Side-chain replacements in a minibinder against a DUF3168 domain-containing protein

The target was a DUF3168 domain-containing protein.

Target sequence: MRLIRDVPSTVLRMAVFKLLKEGQTIPIHGSVPKGAKLPYITLGAATFKPLSNKDLIIWDASLNVEVWAGEDGKKQVNETLNDICALISAYGCDMELPQYRINSTQIDLVEDFPEVSTGYHGTVTILFTIQNFNKKEV

Starting binder sequence: SFAEFLRDPREGLQFAVFLYLLPRYAALANGELTPEQRARKARFLRKRARAILRNYRRWQRENQ

Co-folded model of the target and the binder:
């Protein structure tokens, strides 16, 4: 029986969502509700690149975490970005994912910038190395 | 010693971030959080504290 490679998108997003919801105080949304109050965090684009290894399923992954605040929210965005980076760097490899392990995390890029029409924004790009393991009886 | 345990980069970082989070929780607990949010944050911090102690006790056994 050949192993089937499973993309860890849902399990990664749920784990990051849980870590950020529990570890800091700015609301995080999976789907932004209509009329959501600023500030808030969303999980943005993700990428998953399988490494060539038929016996081990390893993914190089990226996930964008986005912080949204009002026009006067630069300090709030920067503090929230710091909290996100701290939580991921310290506890990202301890996140519990069914059938996966986070082998490493890296903060790839942190940006913040004003947005005239909506306020102030921040983005963190996080890189993960994710190992899939299949629990099989022998 | 605990200082020697923290020389491990991962253990040191986890402890440093734990200490960073303590005052932020304290500053926000005064009326800015709902009871549910306070309970969730307290559980998170307690979980991190227990993990640090568990890892330190394991390190002590391996280094004594």
């Amino acid at each position: 029986m050949r192993l089937i490679r499973d993309v860890p998108s849902t399990v990664l997003r749920m784990a990051v969502f849980k870590l950020l919801k529990e570890g800091q105080t700015i609301p995080i949304h999976g789907s932004v509700p209509k009329g959501a109050k600023l500030p808030y965090i969303t999980l943005g684009a993700a990428t998953f690149k399988p490494l060539s290894n038929k016996d081990l399923i390893i993914w190089d992954a990226s996930l964008n975490v986005e912080v949204w605040a009002g026009e006067d929210g630069k300090k709030q965005v920067n503090e929230t970005l710091n909290d996100i980076c701290a939580l991921i760097s310290a506890y990202g490899c301890d996140m519990e994912l069914p059938q996966y392990r986070i082998n490493s995390t890296q903060i790839d890029l942190v940006e913040d910038f004003p947005e005239v029409s909506t306020g102030y924004h921040g983005t963190v790009t996080i890189l993960f190395t994710i190992q899939n393991f299949n629990k099989k009886e022998v | 010693s605990f200082a020697e345990f923290l020389r491990d980069p991962r253990e040191g970082l986890q402890f440093a971030v734990f200490l960073y989070l303590l005052p932020r929780y304290a500053a926000l607990a005064n009326g800015e959080l709902t009871p549910e949010q306070r309970a969730r944050k307290a559980r998170f911090l307690r979980k991190r504290a227990r993990a640090i102690l568990r890892n330190y006790r394991r390190w002590q056994r391996e280094n004594q």

Every structure and outcome below came from computer prediction, and none was measured at the bench.

The first mutant combined L21F and L28A, and computed binding stayed about level with that of the starting design. Binder Leu21 had only grazed target Gly23, Leu87 and Tyr91, whereas phenylalanine packed against target Asp83 and Leu87. Alanine gave up the contact of binder Leu28 with target Thr25, and binder Arg24 and Phe44 also lost some packing. The gains and losses may have cancelled. The starting design remained the parent, the best design so far and the basis for the next mutant.

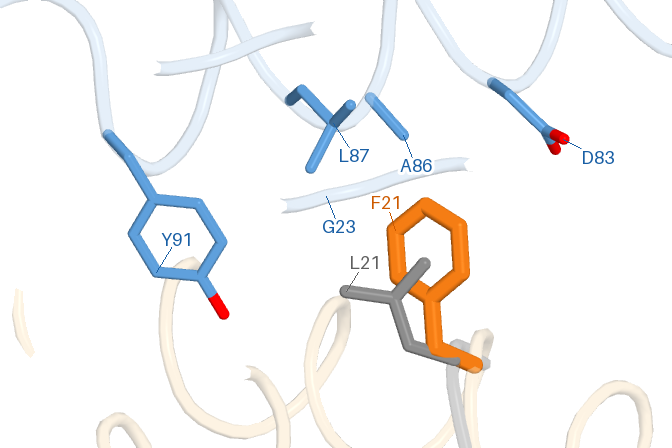
L21F near target Gly23, Asp83, Ala86, Leu87 and Tyr91, with the old side chain in gray, the new one in orange and target residues in blue. Only one of the repeated predictions is pictured each time, with dashes for its possible hydrogen bonds; a bond that most other predictions lack is treated as absent in the text.

With L13P and F18Q, both in the binder's second helix, computed binding went down. Binder Leu13 had rested on target Ser89 and Ala90, but proline hardly reached Ala90. The new glutamine hydrogen-bonded to target Tyr91, while binder Gln14 lost its backbone hydrogen bond to that residue. Proline tends to distort helices and may have done so here, although the two replacements were not separated.

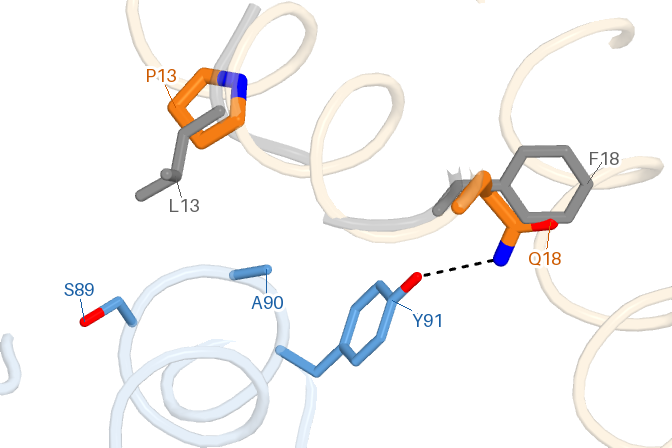
L13P and F18Q beside target Ser89, Ala90 and Tyr91.

F18R alone sent computed binding far down. Binder Phe18 had made a backbone hydrogen bond to target Tyr91, and the mutant could not be placed reliably on the target. A backbone bond does not obviously require phenylalanine, so the contacts left the cause open; a positive charge may be poorly tolerated here.

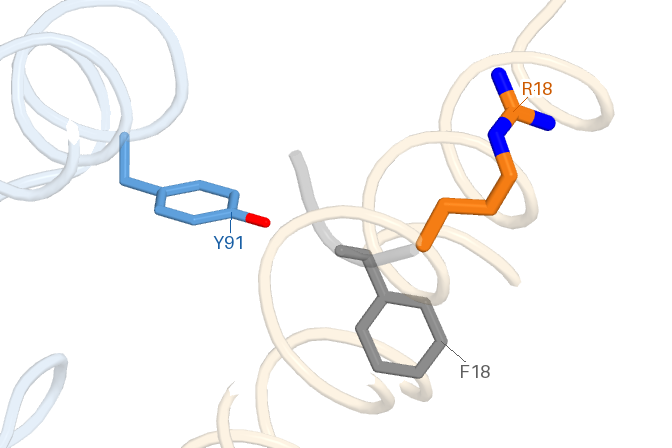
F18R overlaid on the parent's pose, with target Tyr91.

Pairing E11Q with K41I raised computed binding. Binder position 11 had no lasting target contact in either form. In the third helix, binder Lys41 had packed against target Gly23 and hydrogen-bonded to its backbone; isoleucine exchanged that bond for broader packing across target Gly23, Gln24 and Thr25. Binder Arg40 gained a hydrogen bond to the backbone of target Lys21, while binder Phe18 lost its bond to target Tyr91. A closer fit at the target loop was one possible reason, but neither replacement was tested alone. Both were carried forward in the new parent.

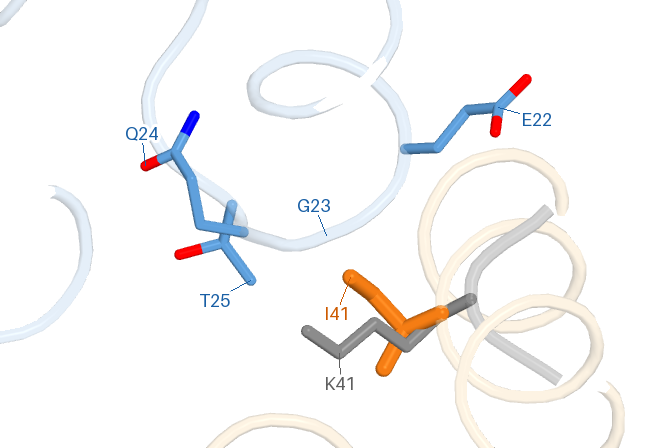
K41I with target Glu22, Gly23, Gln24 and Thr25.

The next mutant carried L13S and V17W, and computed binding fell steeply. Binder Leu13 and Val17 had together covered target Ala86, Ser89, Ala90 and Tyr91, and no dependable arrangement of the mutant complex emerged. Serine may have removed useful nonpolar surface, tryptophan may have been too bulky against the target helix, or both.

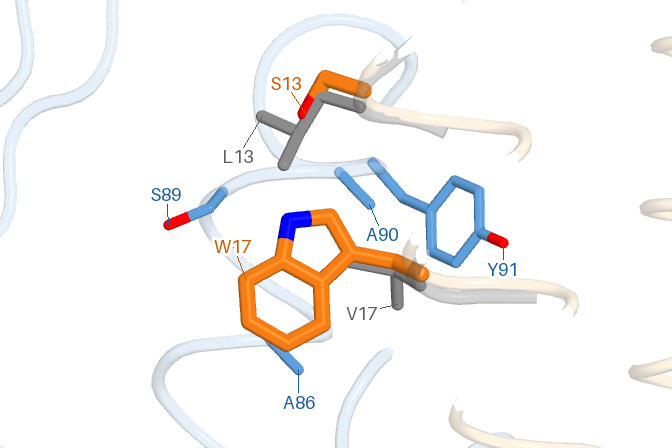
L13S and V17W with target Ala86, Ser89, Ala90 and Tyr91.

L33R together with Q37S also lowered computed binding greatly. Leu33, in a binder loop, had packed against target Thr25, which arginine only brushed. Binder Gln37 had lightly touched the same threonine, and serine made no persistent contact. Loss of nonpolar cover over target Thr25 was a plausible contributor, though these modest contact changes did not fully explain so large a drop.

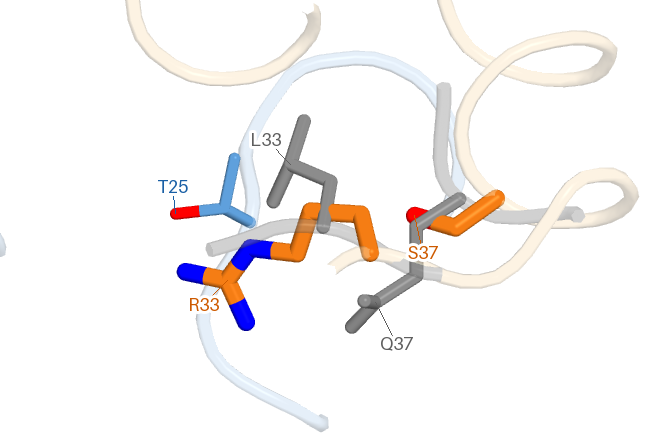
L33R and Q37S near target Thr25.

After R48Y, in the third helix, computed binding dropped sharply. Binder Arg48 had lain against target Tyr91. The mutant's position on the target was too uncertain to assign contacts, but a rigid ring may have been a poor substitute for a flexible, charged chain.

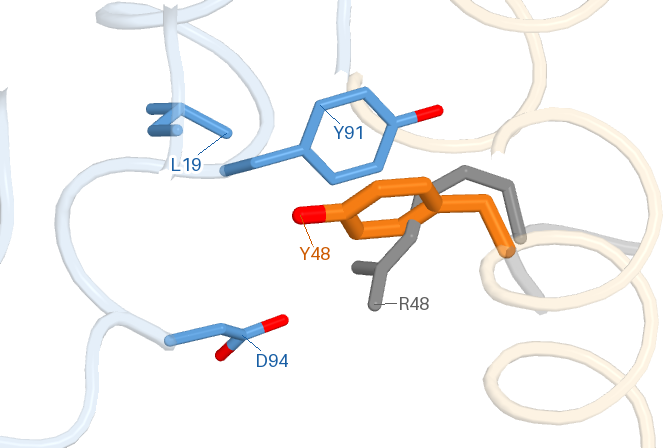
R48Y with target Leu19, Tyr91 and Asp94.

With R48L at the same position, computed binding went down. Leucine still packed against target Tyr91, but binder Phe44 no longer did. Simply touching the tyrosine from position 48 therefore seemed insufficient.

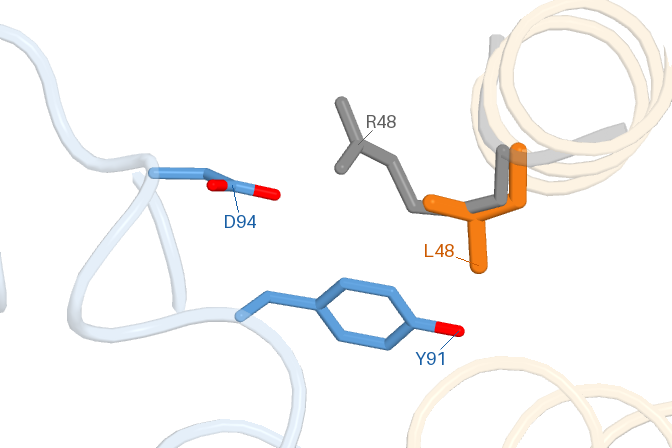
R48L with target Tyr91 and Asp94.

R48M took computed binding far below that of the parent. Methionine, like leucine, kept the contact with target Tyr91 while binder Phe44 lost it. Because methionine is long and flexible but neutral, the result suggested that arginine's charged tip mattered, perhaps through attraction to nearby target Asp94. The contacts did not explain why methionine fared worse than leucine.

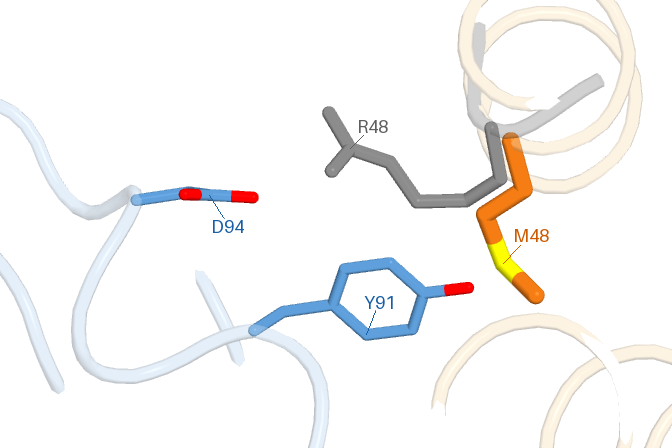
R48M with target Tyr91 and Asp94.

When R10I and R48G were made together, computed binding again went far down. The replacements removed the side chains responsible for a salt bridge to target Asp94 (binder Arg10) and for packing against target Tyr91 (binder Arg48), and no trustworthy complex was predicted. Since the other replacements of Arg48 had been harmful by themselves, the cost of losing Arg10 could not be judged.

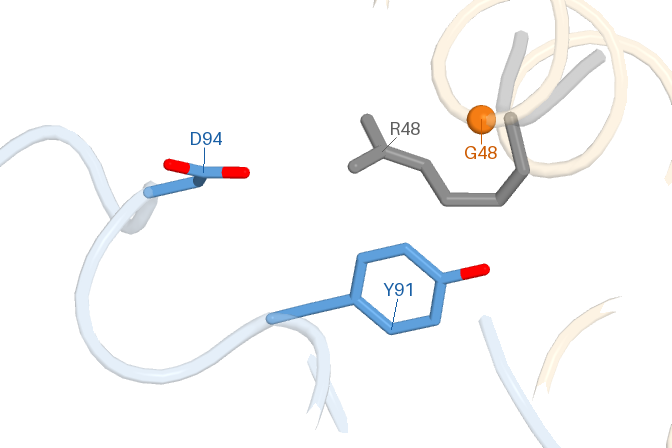
R48G with target Tyr91 and Asp94.

I41N was tried next, and computed binding went up. In place of isoleucine's packing across target Gly23, Gln24 and Thr25, asparagine hydrogen-bonded to the backbone of target Glu22 and Gln24. A short amide probably suited this spot, where a target helix ends and leaves backbone groups available. Binder Tyr25 shifted its packing from target Gln24 to Thr25, binder Gln37 took over from binder Arg40 in bonding to the backbone of target Lys21, and binder Phe18 regained its bond to target Tyr91. This mutant became the parent.

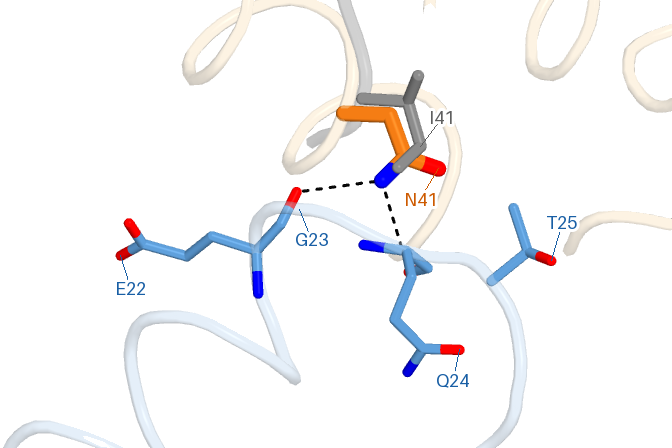
I41N with target Glu22, Gly23, Gln24 and Thr25.

P23A moved computed binding up as well. Neither proline nor alanine at this position in the binder's second helix made steady contact with the target, but binder Tyr20 gained packing against target Asp83. The benefit was presumably indirect: alanine restores the backbone NH that proline lacks and may have steadied a helix carrying much of the interface. Ala23 was kept in the new parent.

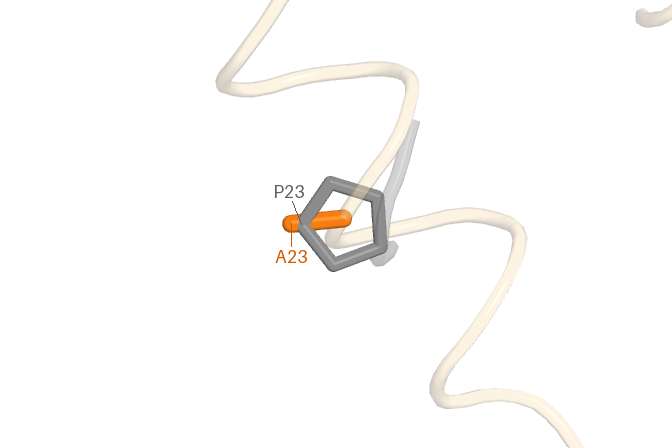
P23A in the binder, with no target residue close enough to be drawn.

V17I left computed binding essentially unchanged. Isoleucine met target Ala86, Ala90 and Tyr91 just as valine had, while binder Tyr20 lost its packing against target Asp83. The site apparently had room for one more carbon but gained nothing from it, and the parent kept Val17.

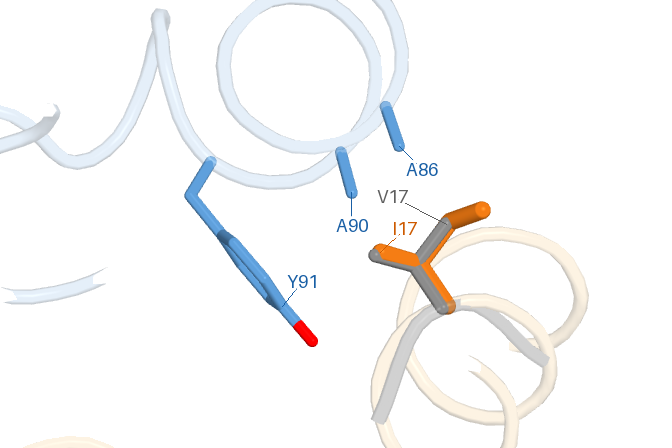
V17I with target Ala86, Ala90 and Tyr91.

With L28Q, computed binding held about steady. Binder Leu28 had packed against target Thr25, which glutamine only skimmed, and binder Tyr20 and Tyr25 lost packing too. New contacts may have compensated: binder Lys47 formed a salt bridge with target Glu22, binder Arg24 packed against target Asp83, and binder Arg40 bonded to the backbone of target Lys21. The replacement was not carried forward.

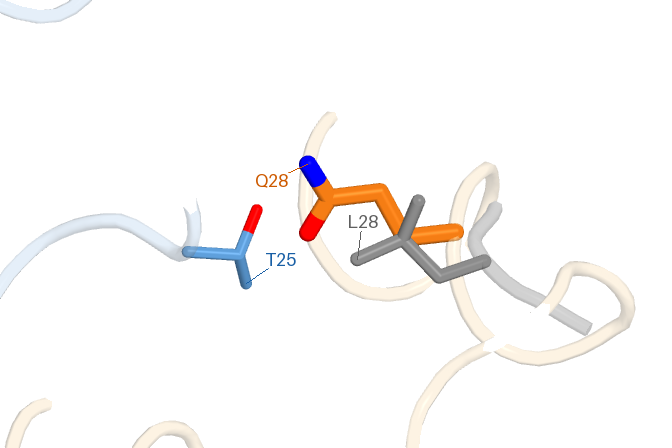
L28Q beside target Thr25.

N41H brought computed binding down. Histidine kept asparagine's hydrogen bonds to the backbone of target Glu22 and Gln24, and added packing against both and against target Thr25. However, binder Gln37 lost its bonds to the backbone of target Lys21 and Gln24, and binder Tyr25 stopped packing against target Gly23. The larger ring seemed to make its contacts at its neighbours' expense.

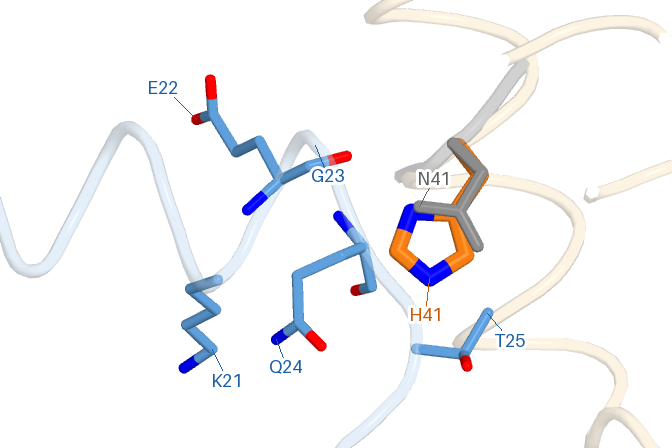
N41H with target Lys21, Glu22, Gly23, Gln24 and Thr25.

Q14S caused a large fall in computed binding. Binder Gln14 had packed against target Ala90 and Tyr91 and hydrogen-bonded to target Asp94 and the Ala90 backbone. Serine retained only the position's backbone hydrogen bond to target Tyr91, probably because it was too short for the rest. Binder Tyr20, Gln37 and Asn41 also lost contacts, suggesting that Gln14 helped seat the whole interface.

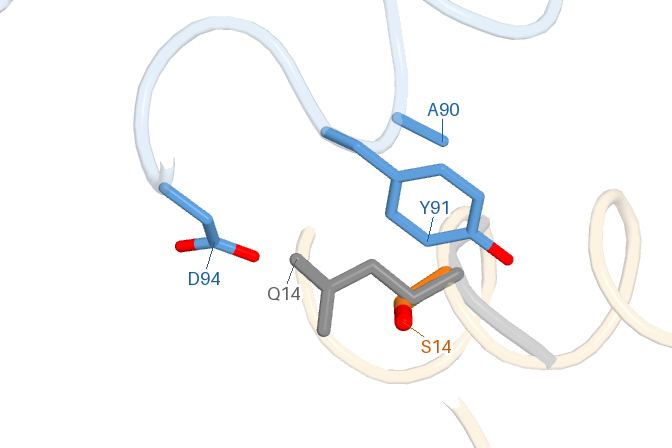
Q14S with target Ala90, Tyr91 and Asp94.

The best design overall was the parent established by P23A. It differed from the start by E11Q, P23A and K41N, the last reached by way of isoleucine. Its computed binding was far above that of the starting design, and its interface was predicted with confidence.

Final binder sequence: SFAEFLRDPRQGLQFAVFLYLLARYAALANGELTPEQRARNARFLRKRARAILRNYRRWQRENQ

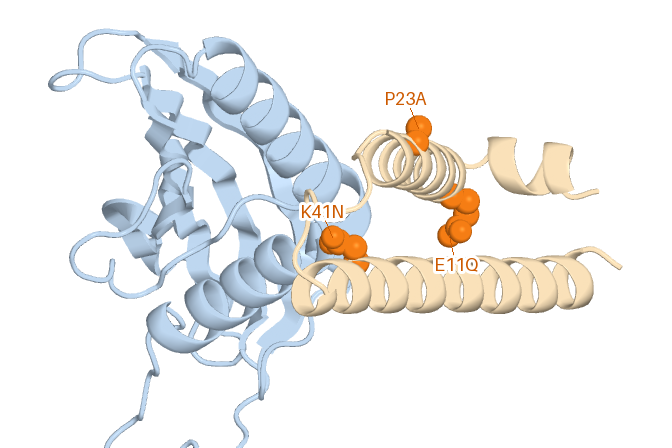
The final complex, with the target in pale blue, the binder in pale orange and the side chains that differ from the start as orange spheres.

Along the target helix from Glu79 to Asp94, the predictions favored a binder with a nonpolar centre and long polar side chains around it. Binder Leu13 and a compact branched residue at 17, valine or isoleucine, covered the surface around target Ala90, while binder Phe44 packed against target Leu19, Leu87 and Tyr91. Glutamine was preferred at binder position 14, phenylalanine at 18 and arginine at 48. In the final model, binder Arg10 and Arg48 both formed salt bridges with target Asp94, and binder Arg24 with target Glu79 and Asp83.

At target Lys21 to Thr25, the predictions favored hydrogen bonds to the backbone from binder Asn41, Gln37 and Tyr25, with binder Leu33 covering target Thr25; binder position 28 was more forgiving. They disfavored proline within the binder's second helix, neutral substitutes for Arg48, serine at 14, arginine at 18 and histidine in place of Asn41. The paired replacements at binder positions 13 and 17, and at 33 and 37, were also strongly disfavored, though no single one could be blamed.